# Tuning an antibody Fv against ubiquitin-related modifier 1 homolog

The target, ubiquitin-related modifier 1 homolog: MSLNIILEFNSGAELLFGNIKKREVCLTNSANSEKWNIRRLLKWMSENILTQRLDLFMRDETVRSGILILINDVDWELLGELDYELQPQDNVLFISTLHGG

The starting antibody Fv: VH: QVQLQQSGPRLVRPSQTLSLTCAISGDSSSGDIYSWSWIRQSPSRGLEWLGRTLTVFDPFNKYAVSVESRITVNPDTSRNQFTLQLNSVTPEDTALYYCARRSYRGDGRGSFQYWGQGTLVTVSS VL: QSALTQPASVSGSPGQSITISCTGTSSDDLSRALVHWYQQHPDKAPKVLLYENNKRPSGVSSRFSGSKSGNTASLTISGLQAEDQADYHCQSTGPNGYTVFGGGTKLTVL

The predicted pose of the binder on its target:
């Protein structure tokens, strides 16, 4: 079973992914695989589309604290964060927020 | 307490551009991300979301498919306002237009908690 | 441009409870969405009643409650009062982040 989803990047997050602001991806499962959740997506992104050092995107198996994630215009914090199960045509937006220093 | 105050013309001729402004006043936490939307209402179609911009370094806009070829939403952070431009209007664009804010944090998050007063726009020759 | 499905009107007597439904469409399935509810009195902008399916913002009476089961969300108003006579709208965010409202329900208090 496969999922087609949309990844979007803004406010500097696109710099981590080759300056591409919008990317349609097809996520595939084998019959015995776990379902696709954000945890698995982040690992996939780190291995397949990240063009910069891992520590600019990830920390401790989640996104760096300066990155906001909106799933269908809803903060992922409200949807279970890493455990959110992706659905077909989900829009996952990554926004880099600046922090001083 | 956030307030949204709308301004703009109430009569627009067909084929012209409808332009509305939404001025923002009151408490607005710096660093938070907000969604600034235009929503219109007519007796035949009810509430209809037209599009939004996010408060980010680069404007990041999303528009309803029905209007995406004709609409622009422009943030103006220096004047603490945002605007709607809807090109090539027809009488079917006659509606009560609202601006509205959605926040991603706090009480009422995810909903449109703050609305402007509404501007009734008539498109007629 | 599909609106979420709401009954066009409902009515009730003071003190009764009423429920207004909001059902998703094929393009806007509510089973995994967050649904928000708005009250709109004549000549006024909509006001948030419920967010995240069943949460009430500060200042909203506990007489308003919400639930969602599968593809249908519900707003329940208990202890119906004359001032509850208004239009009620549901709203969700569908795939790709597009915002969708229901068609609206006119509540008449008899």
């Amino acid at each position: 079973m496969s999922l087609n989803i949309i990844l979007e990047f803004n406010s500097g997050a696109e710099l981590l992914f080759g300056n591409i602001k919008k990317r349609e991806v097809c996520l595939t499962n084998s019959a015995n695989s776990e379902k696709w959740n954000i945890r698995r997506l982040l690992k996939w992104m780190s291995e397949n589309i990240l063009t910069q050092r891992l520590d600019l995107f990830m920390r401790d198996e989640t996104v760096r604290s300066g990155i906001l994630i909106l799933i269908n215009d809803v903060d992922w914090e409200l949807l279970g964060e890493l455990d959110y199960e992706l659905q077909p045509q989900d829009n996952v937006l990554f926004i880099s927020t600046l922090h001083g220093g | 307490q956030v307030q949204l105050q709308q301004s703009g013309p109430r009569l627009v001729r067909p084929s012209q551009t409808l332009s509305l402004t939404c001025a923002i006043s009151g408490d607005s936490s710096s660093g938070d991300i907000y969604s600034w939307s235009w929503i219109r209402q007519s007796p035949s179609r009810g509430l209809e979301w037209l599009g939004r911009t996010l408060t980010v370094f680069d404007p990041f806009n999303k528009y309803a498919v029905s209007v995406e070829s004709r609409i622009t939403v422009n943030p103006d952070t220096s004047r603490n306002q945002f605007t709607l431009q809807l090109n090539s209007v027809t009488p079917e664009d006659t509606a009560l237009y609202y601006c509205a804010r959605r926040s991603y944090r706090g009480d009422g998050r995810g909903s449109f908690q703050y609305w402007g007063q509404g501007t009734l726009v008539t498109v007629s020759s | 441009q599909s609106a979420l499905t709401q009954p066009a009107s409902v009515s009730g007597s003071p003190g009764q409870s009423i429920t207004i439904s909001c059902t998703g469409t094929s393009s806007d399935d509510l089973s995994r969405a967050l649904v928000h509810w708005y009250q709109q009195h004549p000549d006024k902008a909509p006001k948030v009643l419920l967010y995240e399916n069943n949460k009430r913002p500060s200042g909203v009476s506990s007489r308003f409650s919400g639930s969602k089961s599968g593809n249908t969300a519900s707003l329940t108003i208990s202890g119906l009062q004359a001032e509850d006579q208004a239009d009620y709208h549901c709203q969700s965010t569908g795939p790709n982040g597009y915002t969708v409202f229901g068609g609206g329900t006119k509540l008449t208090v008899l």

The site combined a hydrophobic strand surface (target Leu68, Leu70, Leu93 and Ile95), an acidic stretch (Asp73, Asp75 and Glu77) and a helical patch (Leu78 and Leu79). Numbering runs sequentially along each chain and follows no antibody convention. Every structure and binding outcome here was computed, and none was measured. Each candidate was compared with the baseline, the best design up to that point.

## Heavy-chain CDR-H2 and CDR-H3

Heavy-chain P59Q replaced a CDR-H2 proline that grazed target Asn10. The substitution made for a worse predicted binder, with no reliable placement on the target. Since Pro59 touched so little, its ring may have mattered mainly for shaping the loop.

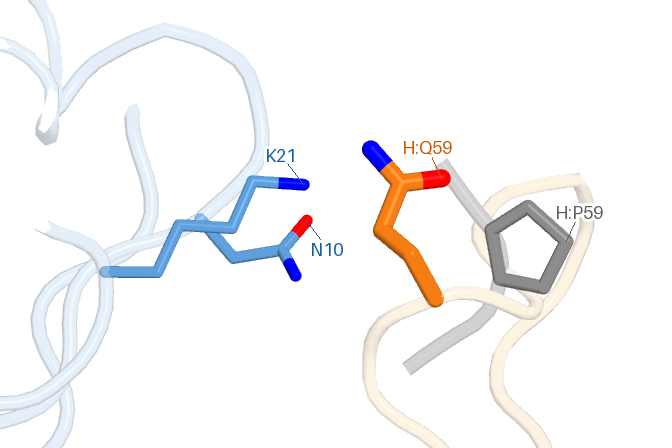
Heavy-chain P59Q overlaid on the baseline pose near target Asn10 and Lys21, with the old side chain gray, the new one orange and target residues blue. Throughout, dashed lines are the polar contacts of just the one model drawn; the text counts only contacts that most of the models share.

Heavy-chain R109K changed a CDR-H3 arginine that lay against target Leu78. Predicted binding deteriorated, and the pose became uncertain. Lysine kept the positive charge, so arginine's reach or its flat guanidinium group was probably what suited this spot.

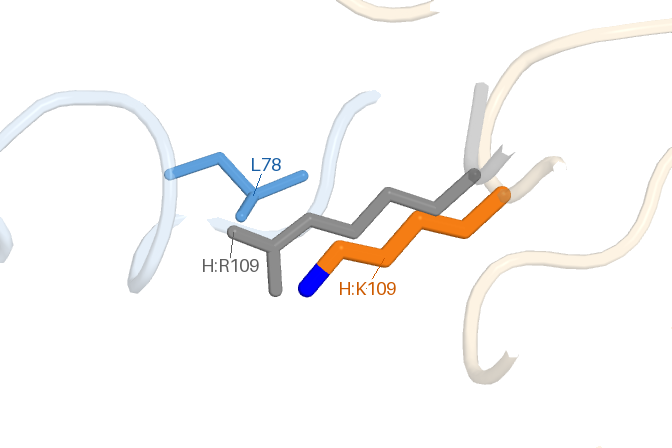
Heavy-chain R109K beside target Leu78.

Heavy-chain R105P replaced an arginine that formed salt bridges with target Asp75 and Glu77. The computed verdict on binding was strongly unfavorable, and no dependable pose emerged. Proline offered no charge to pair with those acids and may also have distorted the loop.

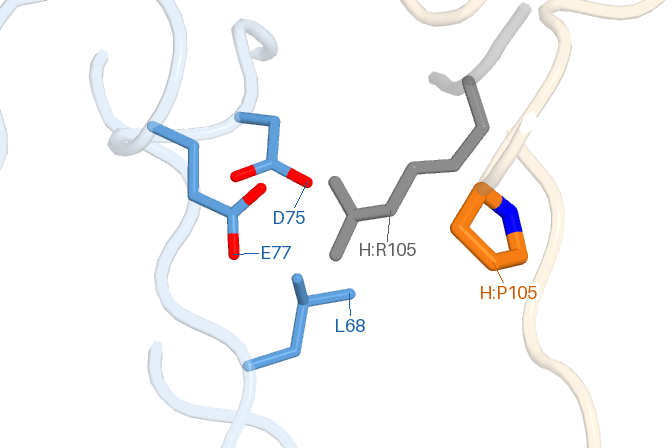
Heavy-chain R105P with target Leu68, Asp75 and Glu77.

Heavy-chain R105V put valine in place of the same salt-bridging arginine. By prediction, this candidate plausibly bound worse, and its placement was unresolved. That both neutral replacements lost ground suggested that the acidic patch called for a positive partner.

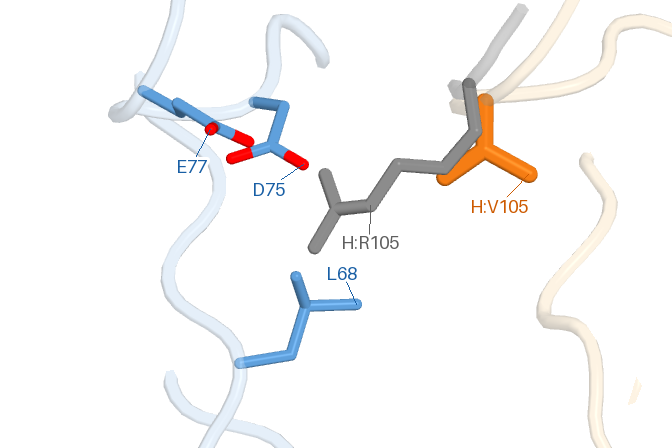
Heavy-chain R105V with target Leu68, Asp75 and Glu77.

## Light-chain CDR-L1 and CDR-L3

Light-chain R32I changed a CDR-L1 arginine that hydrogen-bonded to the backbone of target Glu85 and rested on Gln87. The modelled complex was less stable, with no trustworthy geometry. An isoleucine side chain cannot donate that hydrogen bond, a likely reason for the loss.

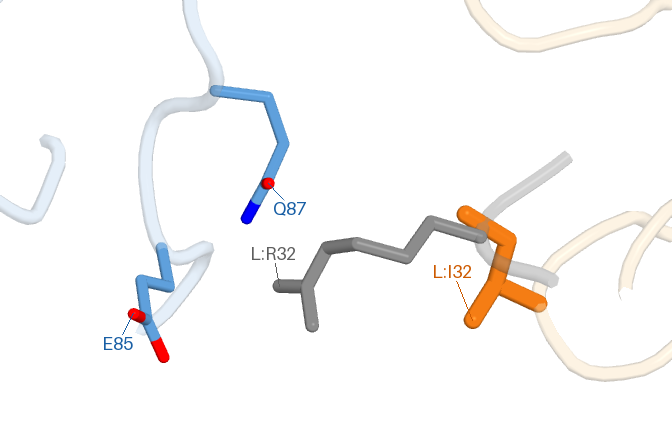
Light-chain R32I with target Glu85 and Gln87.

Light-chain P95D replaced a CDR-L3 proline in faint contact with target Asn72 and Gln89. It made for a worse binder in the prediction, which left the new contacts unresolved. Added negative charge may have been unwelcome near this acidic face of the target.

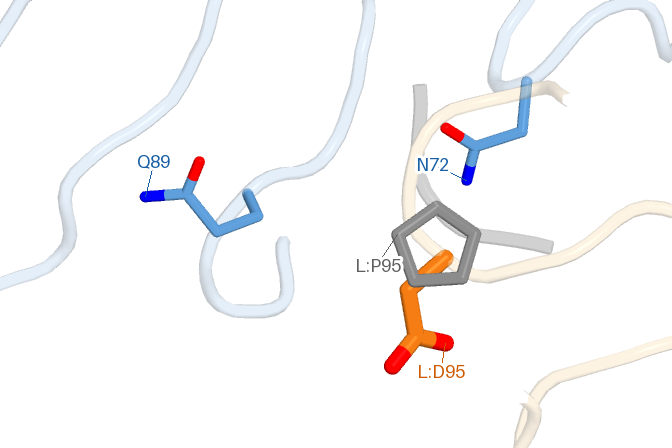
Light-chain P95D overlaid on the baseline pose near target Asn72 and Gln89.

Light-chain P95S exchanged the same lightly engaged proline for serine. Predicted binding remained comparable, and the baseline was kept. Ser95 brushed target Asn72 and Asp90. Among other shifts, heavy-chain Phe57 gained packing against target Ser11, while heavy-chain Lys62 lost its salt bridge to target Glu8. Tolerance of serine suggested that aspartate had suffered more from its charge than from the missing ring.

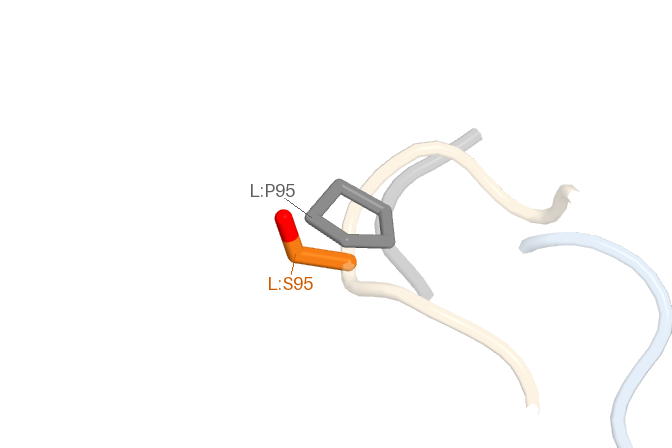
Light-chain P95S, with the baseline binder overlaid on the new pose.

## CDR-H2 around target Asp73 and Ile95

Heavy-chain R52K changed an arginine that formed a salt bridge with target Asp73. The predicted verdict on binding was strongly favorable, and this candidate became the baseline. Lys52 kept the bridge. Heavy-chain Phe57 gained packing against target Ser11 and Thr97, and heavy-chain Asp58 gained a backbone hydrogen bond to Ser11. The slimmer cation may have let the loop settle more closely while still pairing with the acid.

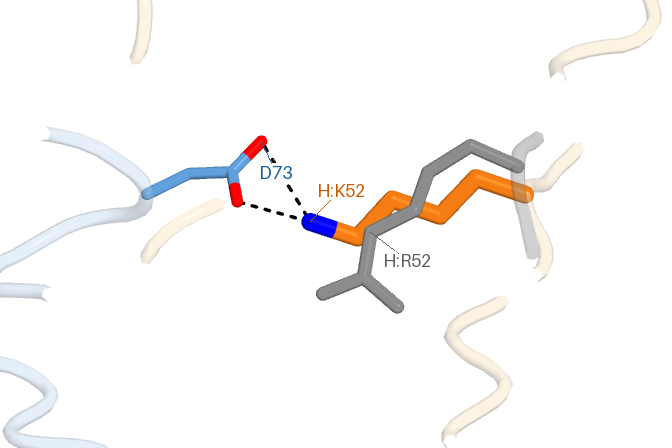
Heavy-chain R52K beside target Asp73.

Heavy-chain V56Y replaced a valine seated on target Ile95 and Thr97. As modelled, the candidate plausibly bound worse. Tyr56 kept only Thr97, and heavy-chain Leu54 picked up Ile95, while heavy-chain Phe57 lost target Thr97 and Leu98. In this background, the larger ring may have disturbed its neighbors' fit.

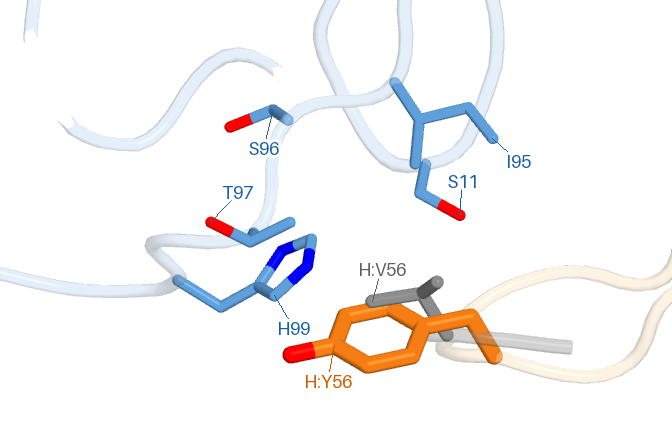
Heavy-chain V56Y with target Ser11, Ile95, Ser96, Thr97 and His99.

## CDR-L3 around target Asn72 and Asn91

Light-chain G97A added a methyl group to a glycine that skimmed target Asn72, Asp73 and Asn91. The complex was predicted to be far less stable. Ala97 made a backbone hydrogen bond to Asn72 and pressed against both asparagines. Elsewhere, heavy-chain Asp58 gained a salt bridge to target Lys21 but lost its hold on Ser11. The turn may have needed glycine's small size or backbone freedom more than these new contacts.

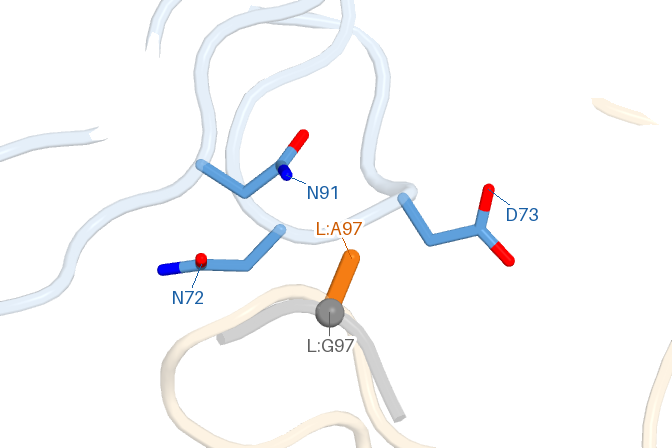
Light-chain G97A with target Asn72, Asp73 and Asn91.

Light-chain N96S shortened an asparagine in marginal contact with target Asn72, Gln89 and Asn91. It made for a far worse predicted binder. Ser96 hydrogen-bonded through its backbone to Asn72 and also bonded to the backbone of Gln89. Light-chain Pro95 lost its backbone hydrogen bond with target Asn91, and heavy-chain Phe57 left target Leu98. The contacts alone did not explain so large a drop.

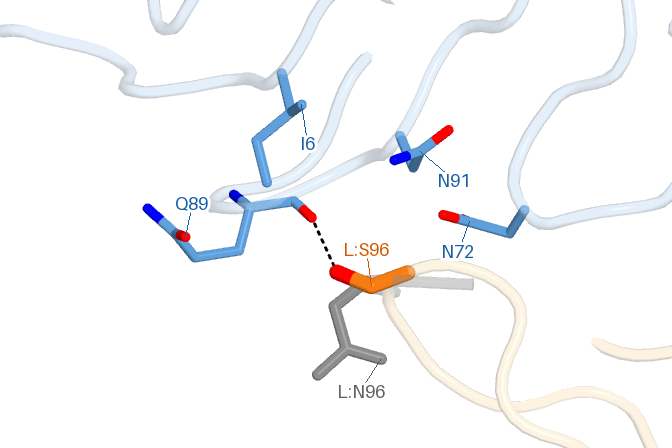
Light-chain N96S with target Ile6, Asn72, Gln89 and Asn91.

Light-chain N96P put proline in place of that same loosely engaged asparagine. Predicted binding improved, and the substitution joined heavy-chain R52K in the baseline. Pro96 only grazed target Ile6, Asn72, Gln89 and Asn91, while light-chain Pro95 settled onto Asn72. The Asn91 bond and Leu98 contact vanished here too, so their loss could hardly account for the serine result. Consecutive prolines may have held the loop in a useful shape.

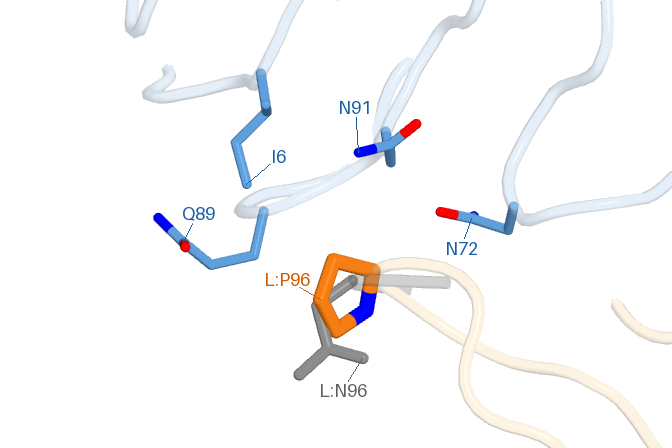
Light-chain N96P with target Ile6, Asn72, Gln89 and Asn91.

## The target's strand surface and adjoining loop

Heavy-chain L54R replaced a leucine at the edge of contact with target Leu70, Leu93 and Ile95. The computed binding verdict was strongly unfavorable, and the candidate could not be placed reliably. A long, charged side chain probably fitted poorly over this hydrophobic patch.

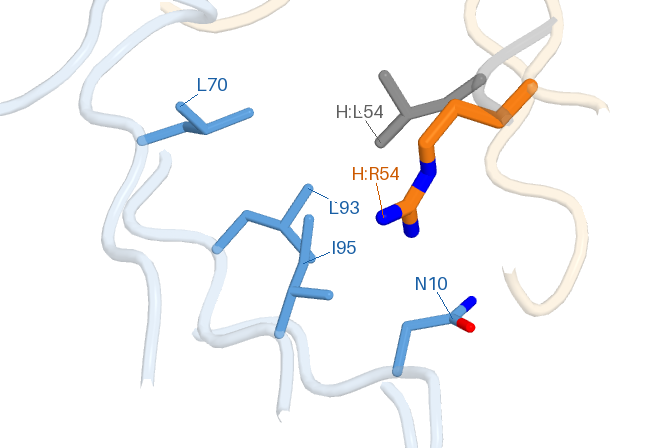
Heavy-chain L54R overlaid on the baseline pose near target Asn10, Leu70, Leu93 and Ile95.

Heavy-chain F60I changed a phenylalanine lying against target Glu8 and Leu93. By prediction, the candidate plausibly bound about as well, and it was not carried forward. Ile60 met Asn10 and Leu93, while heavy-chain Phe57 and Asp58 gained backbone hydrogen bonds to target Asn10. Covering Leu93 apparently did not require an aromatic ring.

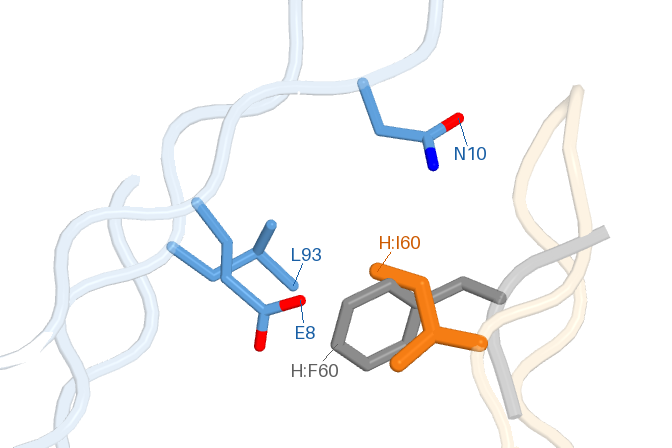
Heavy-chain F60I with target Glu8, Asn10 and Leu93.

Light-chain T93N replaced a threonine that brushed target Asn72, Asp73 and Val74. The modelled complex was more stable, and this candidate became the baseline. Asn93 kept the same faint contacts, and heavy-chain Asp58 regained packing against target Ser11 that had been lost with light-chain N96P. The local contacts did not explain the gain, which may have been indirect.

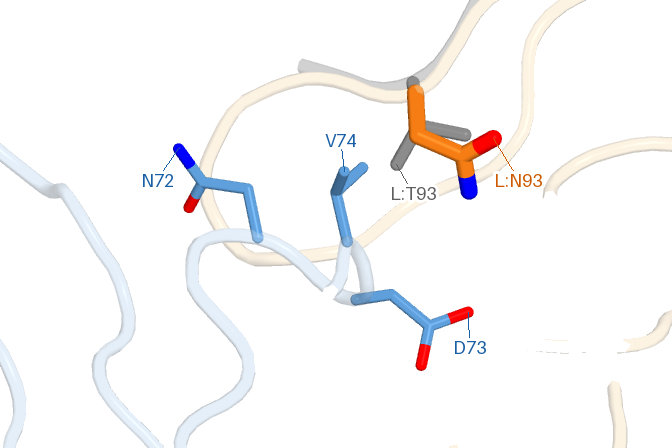
Light-chain T93N with target Asn72, Asp73 and Val74.

Heavy-chain V56Y was then tried on this baseline, where the valine rested on target Ile95. It made for an essentially unchanged predicted binder and was not kept. Tyr56 traded Ile95 for Thr97, this time with no contacts lost elsewhere. Tyrosine's cost therefore seemed to depend on the surrounding interface.

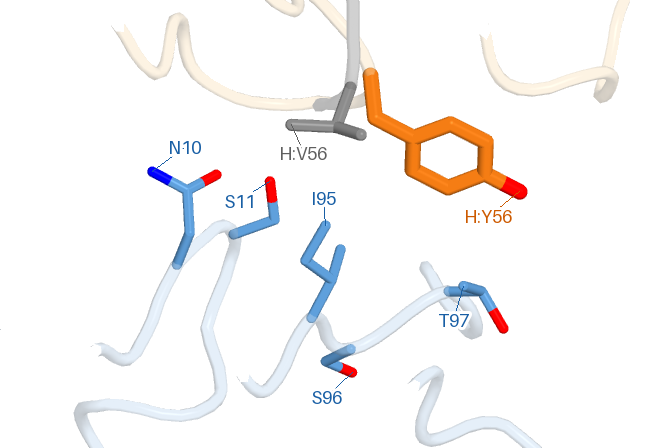
Heavy-chain V56Y with target Asn10, Ser11, Ile95, Ser96 and Thr97.

## The whole interface

The best design carried heavy-chain R52K and light-chain T93N/N96P. It had a confidently modelled interface and was predicted to bind far better than the start.

Its sequence: VH: QVQLQQSGPRLVRPSQTLSLTCAISGDSSSGDIYSWSWIRQSPSRGLEWLGKTLTVFDPFNKYAVSVESRITVNPDTSRNQFTLQLNSVTPEDTALYYCARRSYRGDGRGSFQYWGQGTLVTVSS VL: QSALTQPASVSGSPGQSITISCTGTSSDDLSRALVHWYQQHPDKAPKVLLYENNKRPSGVSSRFSGSKSGNTASLTISGLQAEDQADYHCQSNGPPGYTVFGGGTKLTVL

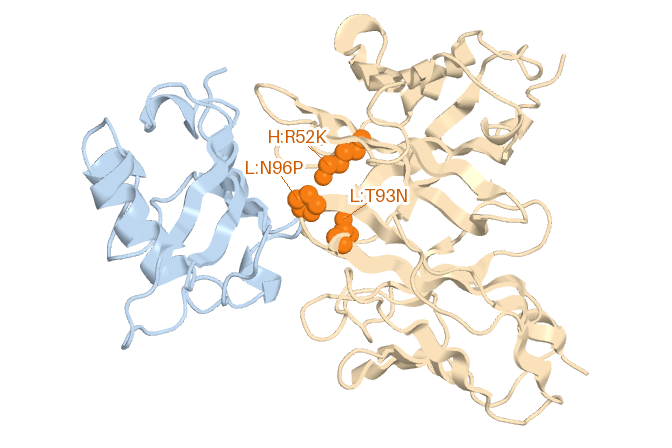
The final complex, with the target pale blue, the binder pale orange and the substituted side chains as orange spheres.

The predictions favored positive charges facing the acidic stretch: heavy-chain Lys52 and Arg102 at target Asp73, and heavy-chain Arg105 at target Asp75. The kind of cation mattered, with lysine preferred at heavy-chain position 52 and arginine at 109, against target Leu78. Light-chain Arg32 supplied hydrogen bonds to target Tyr84 and the Glu85 backbone.

Over the strands, the favored design placed hydrophobic or aromatic side chains: heavy-chain Ile33, Val56, Phe60 and Tyr104 met target Leu68, Ile95, Leu93 and Leu70, respectively, and isoleucine served about equally at position 60. The backbones of heavy-chain Phe57 and Asp58 held target Ser11. In light-chain CDR-L3, the predictions favored Asn93, Pro96 and Gly97, and loop shape seemed to count for more than added hydrogen bonds.

On the heavy chain, the predictions argued against neutralizing Arg105, putting arginine at 54 or glutamine at 59, and gave no reason to put tyrosine at 56. On the light chain, they disfavored isoleucine at 32, aspartate at 95, serine at 96 and even a methyl group at 97.